# Fitting a helical minibinder to a cold-shock domain

An exposed sheet of aromatic side chains, mixed with histidines and bordered by positive charges, poses a chemical problem: a binder must displace water from the rings while accommodating the polar groups beside them. Here that surface belongs to a cold-shock DNA-binding domain protein from the Bacteroidota/Chlorobiota group.

Target sequence: MAARRGVVKWFDAKKGYGFIIHPEGGADIFVHYSQIISERRFKTLRTGQIVEFELHEGPKGLHARNVVPLDEVQRKAASGERTPRQQQSHSLSRS

Starting 64-residue minibinder: GPSPEERLREIDRQFWRDPRKGRRLLRRLRRVRREMRRRGLRFSYEEERFFDFLEEEIEEALAQ

Folding the sequences together gives this model.
Amino acid sequence: MAARRGVVKWFDAKKGYGFIIHPEGGADIFVHYSQIISERRFKTLRTGQIVEFELHEGPKGLHARNVVPLDEVQRKAASGERTPRQQQSHSLSRS
Amino acid sequence: GPSPEERLREIDRQFWRDPRKGRRLLRRLRRVRREMRRRGLRFSYEEERFFDFLEEEIEEALAQ
């Protein structure tokens, strides 16, 4: 599956979902917070944010998987050290 | 009581926290829609997309 770039149309942080504008003029692409790859504790997106994602077709429309905010990727790529082979370890409080 | 969309969000949070509960959560998810149909209620477009994504996510987890 090829990665695509798109612009976030809107995202509702309270509901945990929103839409990406289809980069090729198709139907809006659903995005859910569980698909956001970020080191931030609270996964959210902002209107107009540029993301990279995998486009998938579900029963009732298009949705995105493995959504990466590109401003975060550019900063991490500039620092250069970590492989992306695994997301961060679990962040649950253990104390 | 909680709205249908609030019930979807609760199922979503529980699934994210513990995917091993997938089979139980899928039954609860489908019950929400059955109860809405019985009451003549409909999800909005965005809520339908949310329901569909959540159902697929859980089904994929169950299928491995």

All structures and changes in binding described here are computed, not measured. The binder lays helix 3 across the target's strands, with helix 1 alongside. Each variant is made from, and compared with, the best design so far, called the template.

## Helix 3 and the aromatic face

The Y45S mutation is predicted to hurt binding. In the template, Y45 on binder helix 3 rests against target F19, whereas serine finds no lasting partner. Binder E5 gains a contact with target K15, but that apparently cannot make up for the missing ring. The starting design remains the template.

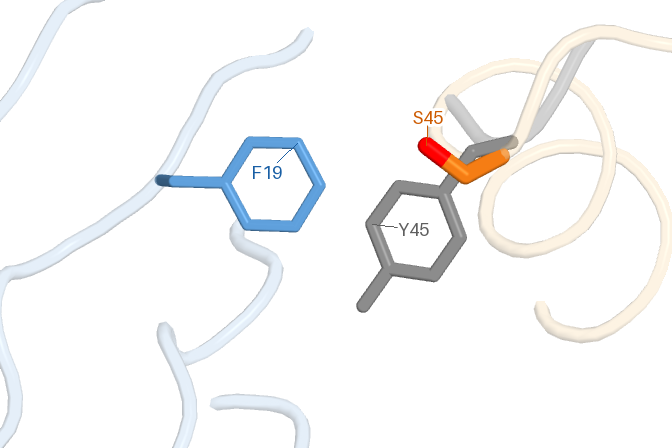
Y45S beside target F19, with the old side chain in gray, the new one in orange and the target in blue. Throughout, dashed lines are the polar contacts of just the one model drawn; the discussion ignores those that don't recur across predictions.

Carrying R13I and F53T, the binder is predicted to bind far less well than the template. R13 on helix 1 only grazes target Y33, while F53 on helix 3 nestles among target F30, H32, Q35 and H63. The variant cannot be placed reliably, so its contacts are unknown. Losing the well-surrounded ring is the likelier cause, though the pair does not isolate it. Neither mutation is kept.

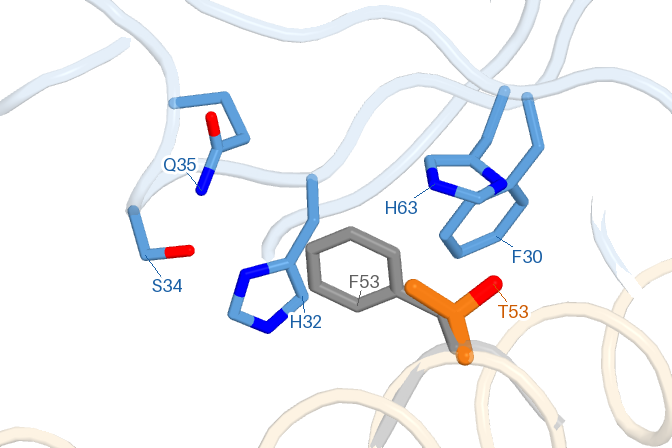
F53T, overlaid on the template's pose, with target F30, H32, S34, Q35 and H63.

In a word, the prediction for F50V with E60D is worse. Both lie on helix 3. Binder F50 touches target Y17, F30 and H32, and valine no longer reaches the histidine. Aspartate, one carbon shorter than glutamate, gives up the salt bridge to target R65. Binder E5 also loses its hydrogen bond to target Y17, and binder R49 its contact with target F19. Either shortening could be responsible, and the template stands.

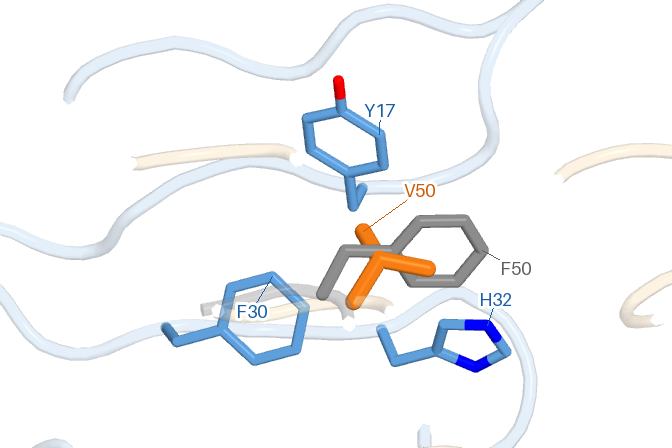
F50V with target Y17, F30 and H32.

Together, Y45R and F53Y are expected to weaken binding. Arginine, like serine before it, fails to hold target F19. Tyrosine at binder position 53 keeps a ring against target F30, H32 and H63 and hydrogen-bonds to target S34 and Q35, while binder E5 loses its bond to target Y17. The loss of Y45 could explain the result, leaving the effect of F53Y unresolved. Both are set aside.

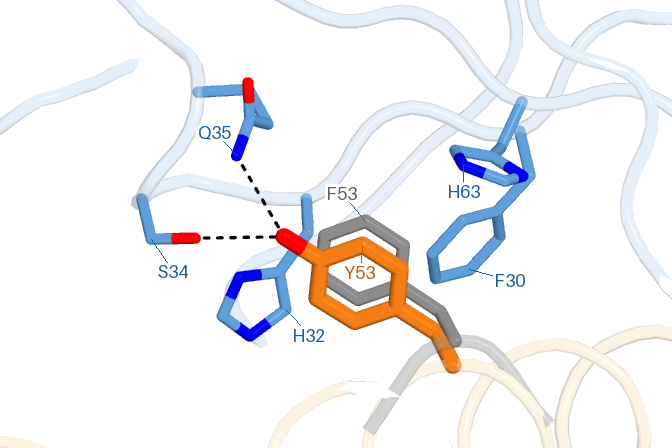
F53Y among target F30, H32, S34, Q35 and H63.

With F53S and E57Q, the binder is severely impaired in modelled binding. Serine removes the ring that meets target F30, H32, Q35 and H63, and glutamine neutralizes a helix 3 residue that only brushes target S34. No dependable arrangement of the complex emerges. The resemblance to the variant containing F53T points toward the lost ring, and the template is unchanged.

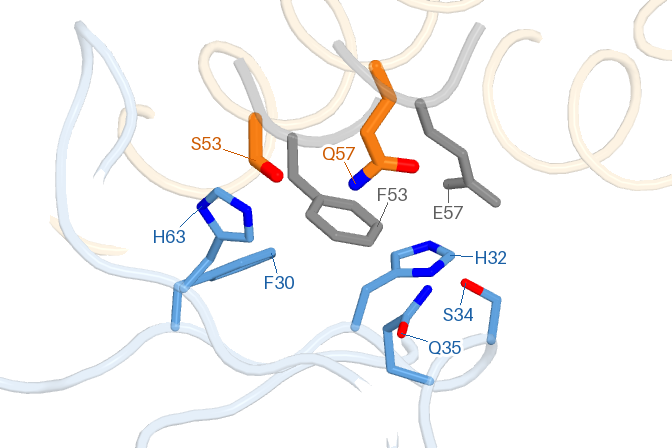
F53S and E57Q with target F30, H32, S34, Q35 and H63.

For E46P with E60D, the computed verdict is better. Proline, near the start of helix 3, lies against target W10 and F19 just as glutamate does. It plausibly suits these rings because it is nonpolar, and a helix's first turn tolerates it well. Binder D60 retains only a glancing contact with target R65, while binder E5 gains one with target K15. Proline offers the easier explanation, but neither mutation is tested alone. Both enter the template.

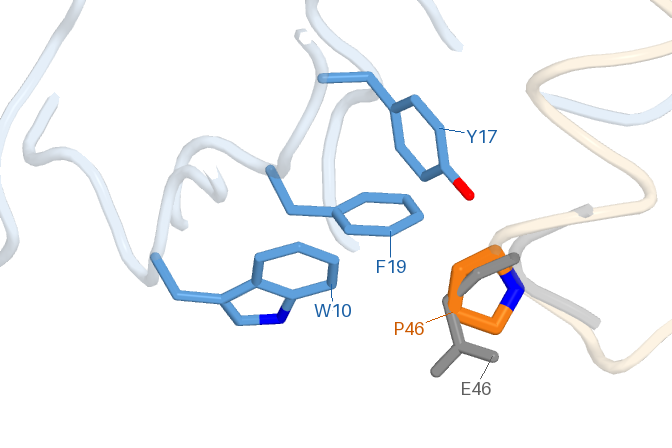
E46P beside target W10, Y17 and F19.

## The middle of helix 3 and its neighbours

The D52Q and F53K mutations are predicted to damage binding heavily. Binder D52 originally leans on target K60, and the variant has no trustworthy docked structure to compare. Lysine at position 53 trades a flat ring for a flexible, positive chain facing an already basic surface, probably a poor match. The share due to D52Q is unknown, and both are dropped.

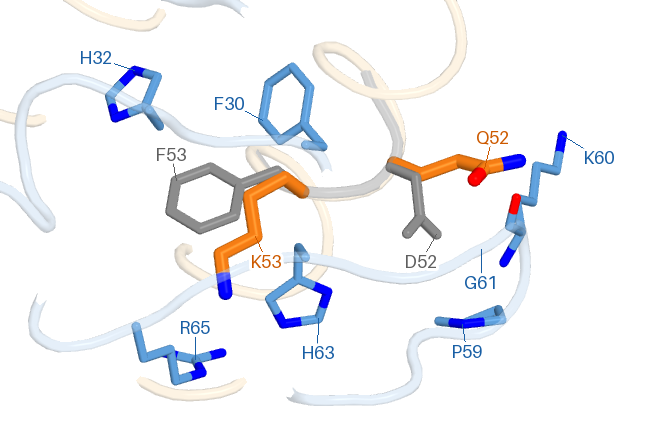
F53K and D52Q, overlaid on the template's pose, with target residues including F30, H32, K60, H63 and R65.

Bearing F53L alone, the binder falls far below the template in predicted binding. Leucine is hydrophobic and often passes for a conservative replacement, yet the binder's position on the target becomes uncertain. This single mutation suggests that the patch around target F30, H32 and H63 needs the size or flatness of a ring. F53 stays.

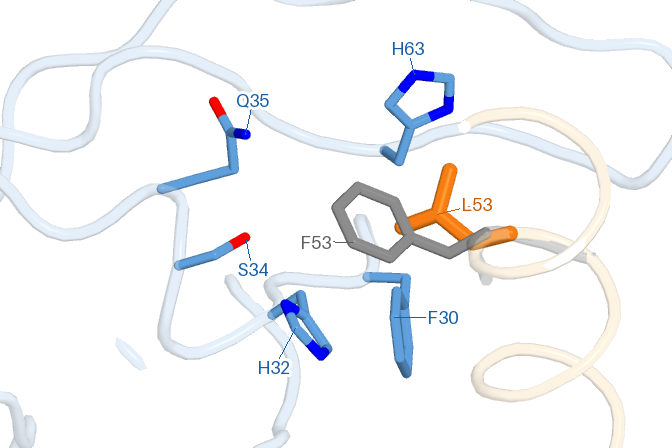
F53L with target F30, H32, S34, Q35 and H63.

Summed up in a word, D52N is predicted to be better. Asparagine preserves the contact with target K60 and adds a hydrogen bond to its backbone. Its amide can donate a hydrogen bond, as charged aspartate cannot, which may explain why surrendering a negative charge beside a lysine pays off. Nearby, binder E55 gains a salt bridge to target K60, and binder R49 bonds to the backbone of target D28 while leaving target G61. A salt bridge between binder E57 and target R65 disappears. D52N joins the template.

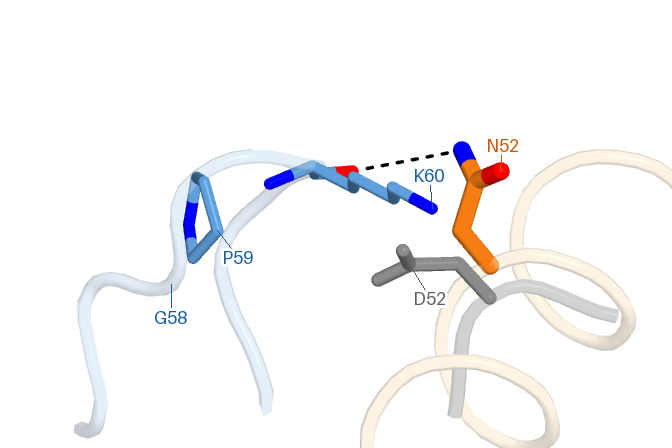
D52N beside target G58, P59 and K60.

## Where helices 1 and 3 share the surface

Combining W16F and R49A helps predicted binding. On helix 1, tryptophan touches target S34, and the smaller phenylalanine reaches H32 as well. On helix 3, alanine maintains contact with target F19 and F30 but forfeits arginine's hydrogen bonds to the backbone of target D28 and L62. Binder D12 now settles against target Y33, and binder F53 against target Q35. A closer overall fit is plausible, though this variant alone cannot divide the credit. Both mutations are carried forward.

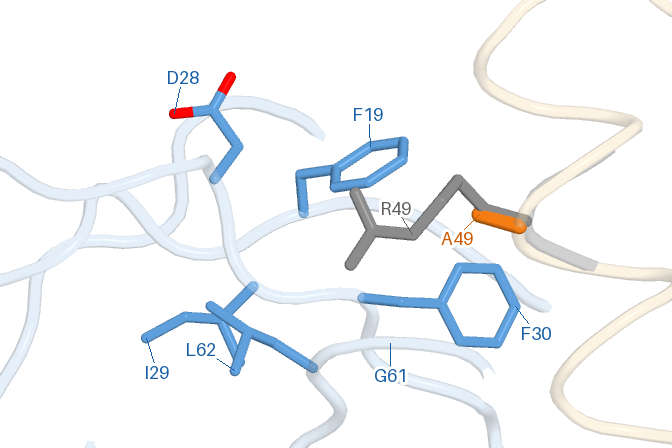
R49A with target F19, D28, I29, F30, G61 and L62.

Given F53L on this updated template, the binder is again greatly impaired in computed binding. This time the contacts can be read: leucine reaches target F30 and H63 but misses H32 and Q35. Helix 1 suffers too, as binder D12 loses its hold on target Y33 and binder F16 parts from target H32. The ring of F53 therefore seems to help seat both helices, and it is retained.

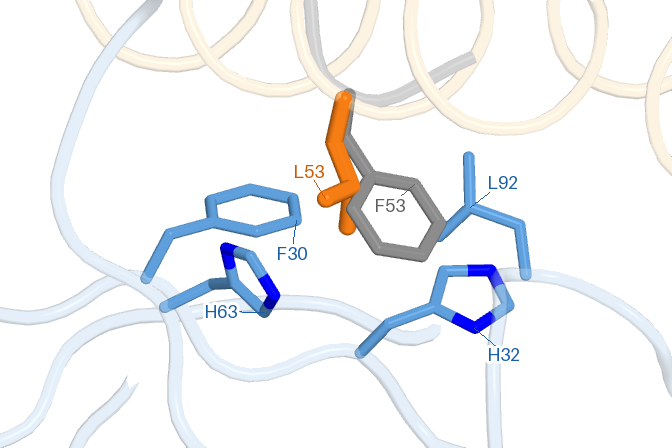
F53L, with the template overlaid on the variant's pose, near target F30, H32, H63 and L92.

The one-word forecast for E5D with P46T is neutral. On helix 1, aspartate keeps the hydrogen bond to target Y17 and turns a simple contact with target K15 into a salt bridge. Threonine covers target W10 and F19, as proline does, and adds Y17. Binder E56 also meets target H56. The added contacts bring no evident gain, although they suggest that proline is not the only workable residue at position 46. The template keeps E5 and P46.

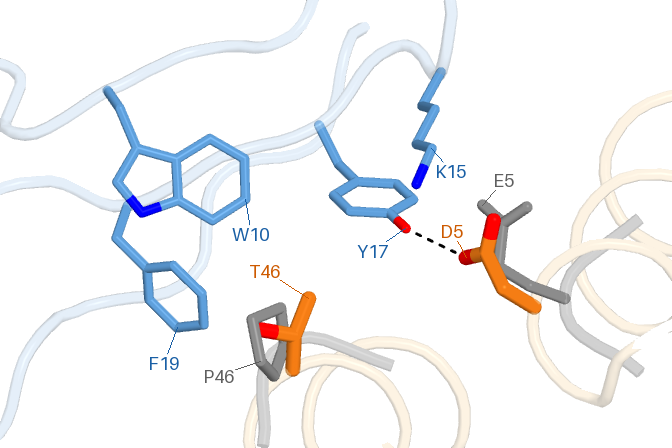
P46T and E5D with target W10, K15, Y17 and F19.

Pairing A49V with F53T sharply reduces predicted binding. Valine touches the same target rings as alanine, F19 and F30, but threonine holds only target F30, abandoning H32, Q35 and H63. Binder D12 and F16 lose the same contacts as with F53L. That shared pattern implicates position 53 without clearing valine, and neither mutation is adopted.

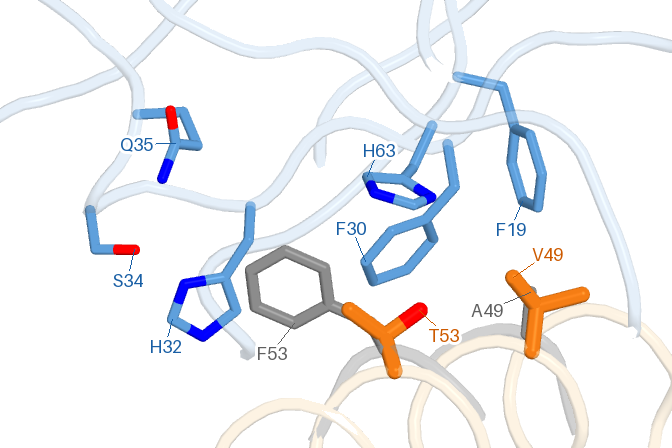
F53T and A49V with target F19, F30, H32, S34, Q35 and H63.

## The polar rim of the sheet

With E55I, the binder is expected to bind much more weakly than the template. E55 on helix 3 lies along target K60 and forms a salt bridge with it. Isoleucine cannot pair with that charge, and the variant yields no convincing placement. The lost pairing is a reasonable explanation, although there is no reliable structure to confirm it. E55 remains.

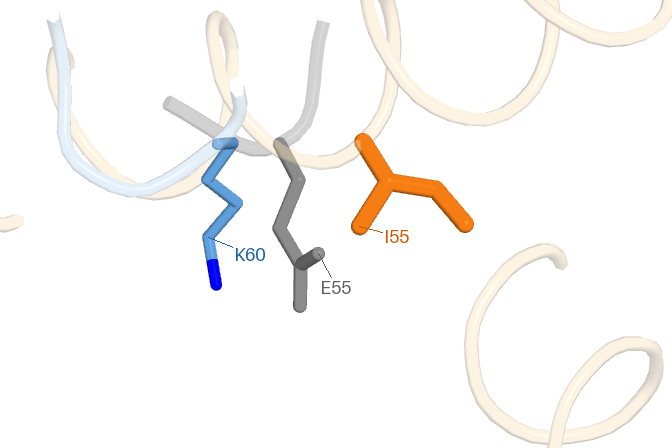
E55I, overlaid on the template's pose, beside target K60.

For the reversion A49R, the prediction comes down to neutral. Arginine keeps the contacts with target F19 and F30 and restores the hydrogen bonds to the backbone of target D28 and L62, while binder F53 slips away from target Q35. The cost of ordering and desolvating a long, charged chain may cancel those bonds. Since undoing R49A matters so little, W16F probably supplies the earlier pair's gain. The template keeps A49.

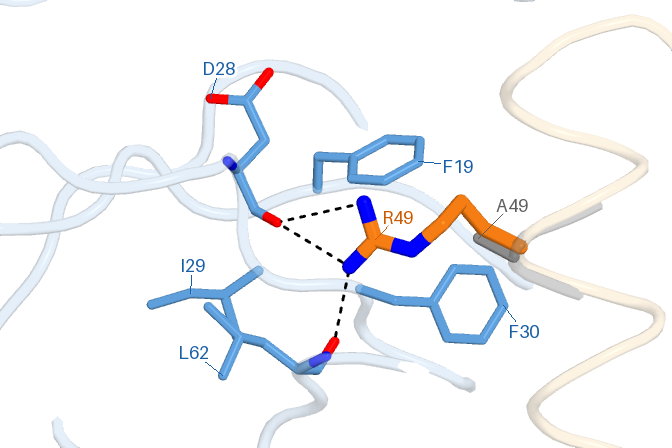
A49R with target F19, D28, I29, F30 and L62.

The combination of L41E and A49R is neutral for modelled binding. Binder position 41 sits in a loop and has no persistent target contact as either leucine or glutamate. Arginine makes the same backbone bonds as before, and binder F53 again loses target Q35. Because A49R alone behaves alike, the added loop charge appears to matter little. Neither is taken up.

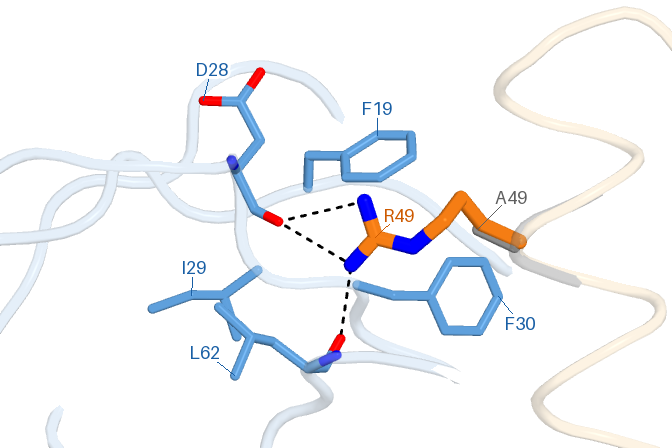
A49R in the variant that also carries L41E, with target F19, D28, I29, F30 and L62.

## The interface as a whole

The best design carries W16F, E46P, R49A, D52N and E60D. It is predicted to bind far better than the starting design, and its interface is modelled with confidence.

Final sequence: GPSPEERLREIDRQFFRDPRKGRRLLRRLRRVRREMRRRGLRFSYPEEAFFNFLEEEIEDALAQ

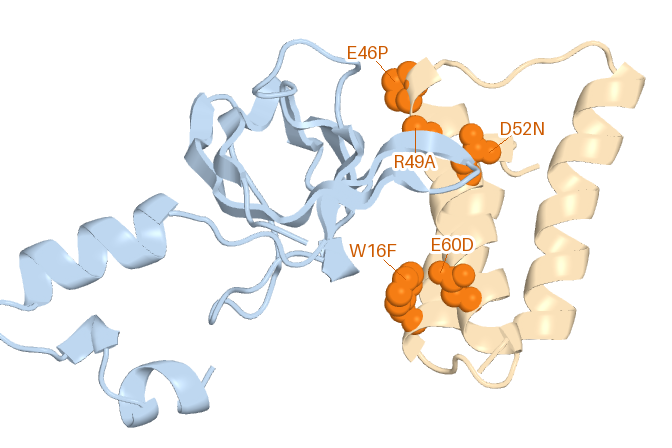
The final complex, with the target in pale blue, the binder in pale orange and side chains that differ from the start as orange spheres.

The predictions favor a binder that meets this target's exposed rings with rings of its own. The clearest case is binder F53, set among target F30, H32, Q35 and H63. Binder Y45 covers target F19, and binder F50 spans target Y17, F30 and H32, though the evidence for F50 comes from a double mutation. On helix 1, phenylalanine appears preferable to tryptophan at position 16. Uncharged proline or threonine suits binder position 46, while position 49 accepts either alanine or arginine.

Around this core, the predictions favor specific polar partners: an amide at binder position 52 for the backbone of target K60, and an acid at position 55 for its charge. In the final model, binder E5 hydrogen-bonds to target Y17, binder D12 to target H32 and Y33, and binder E56 to target H56, while binder D60 forms a salt bridge with target R65.

The changes to avoid, by these predictions, are non-aromatic residues at binder position 53, even leucine, along with removing the ring at 45 or exchanging the acid at 55 for a hydrophobic side chain.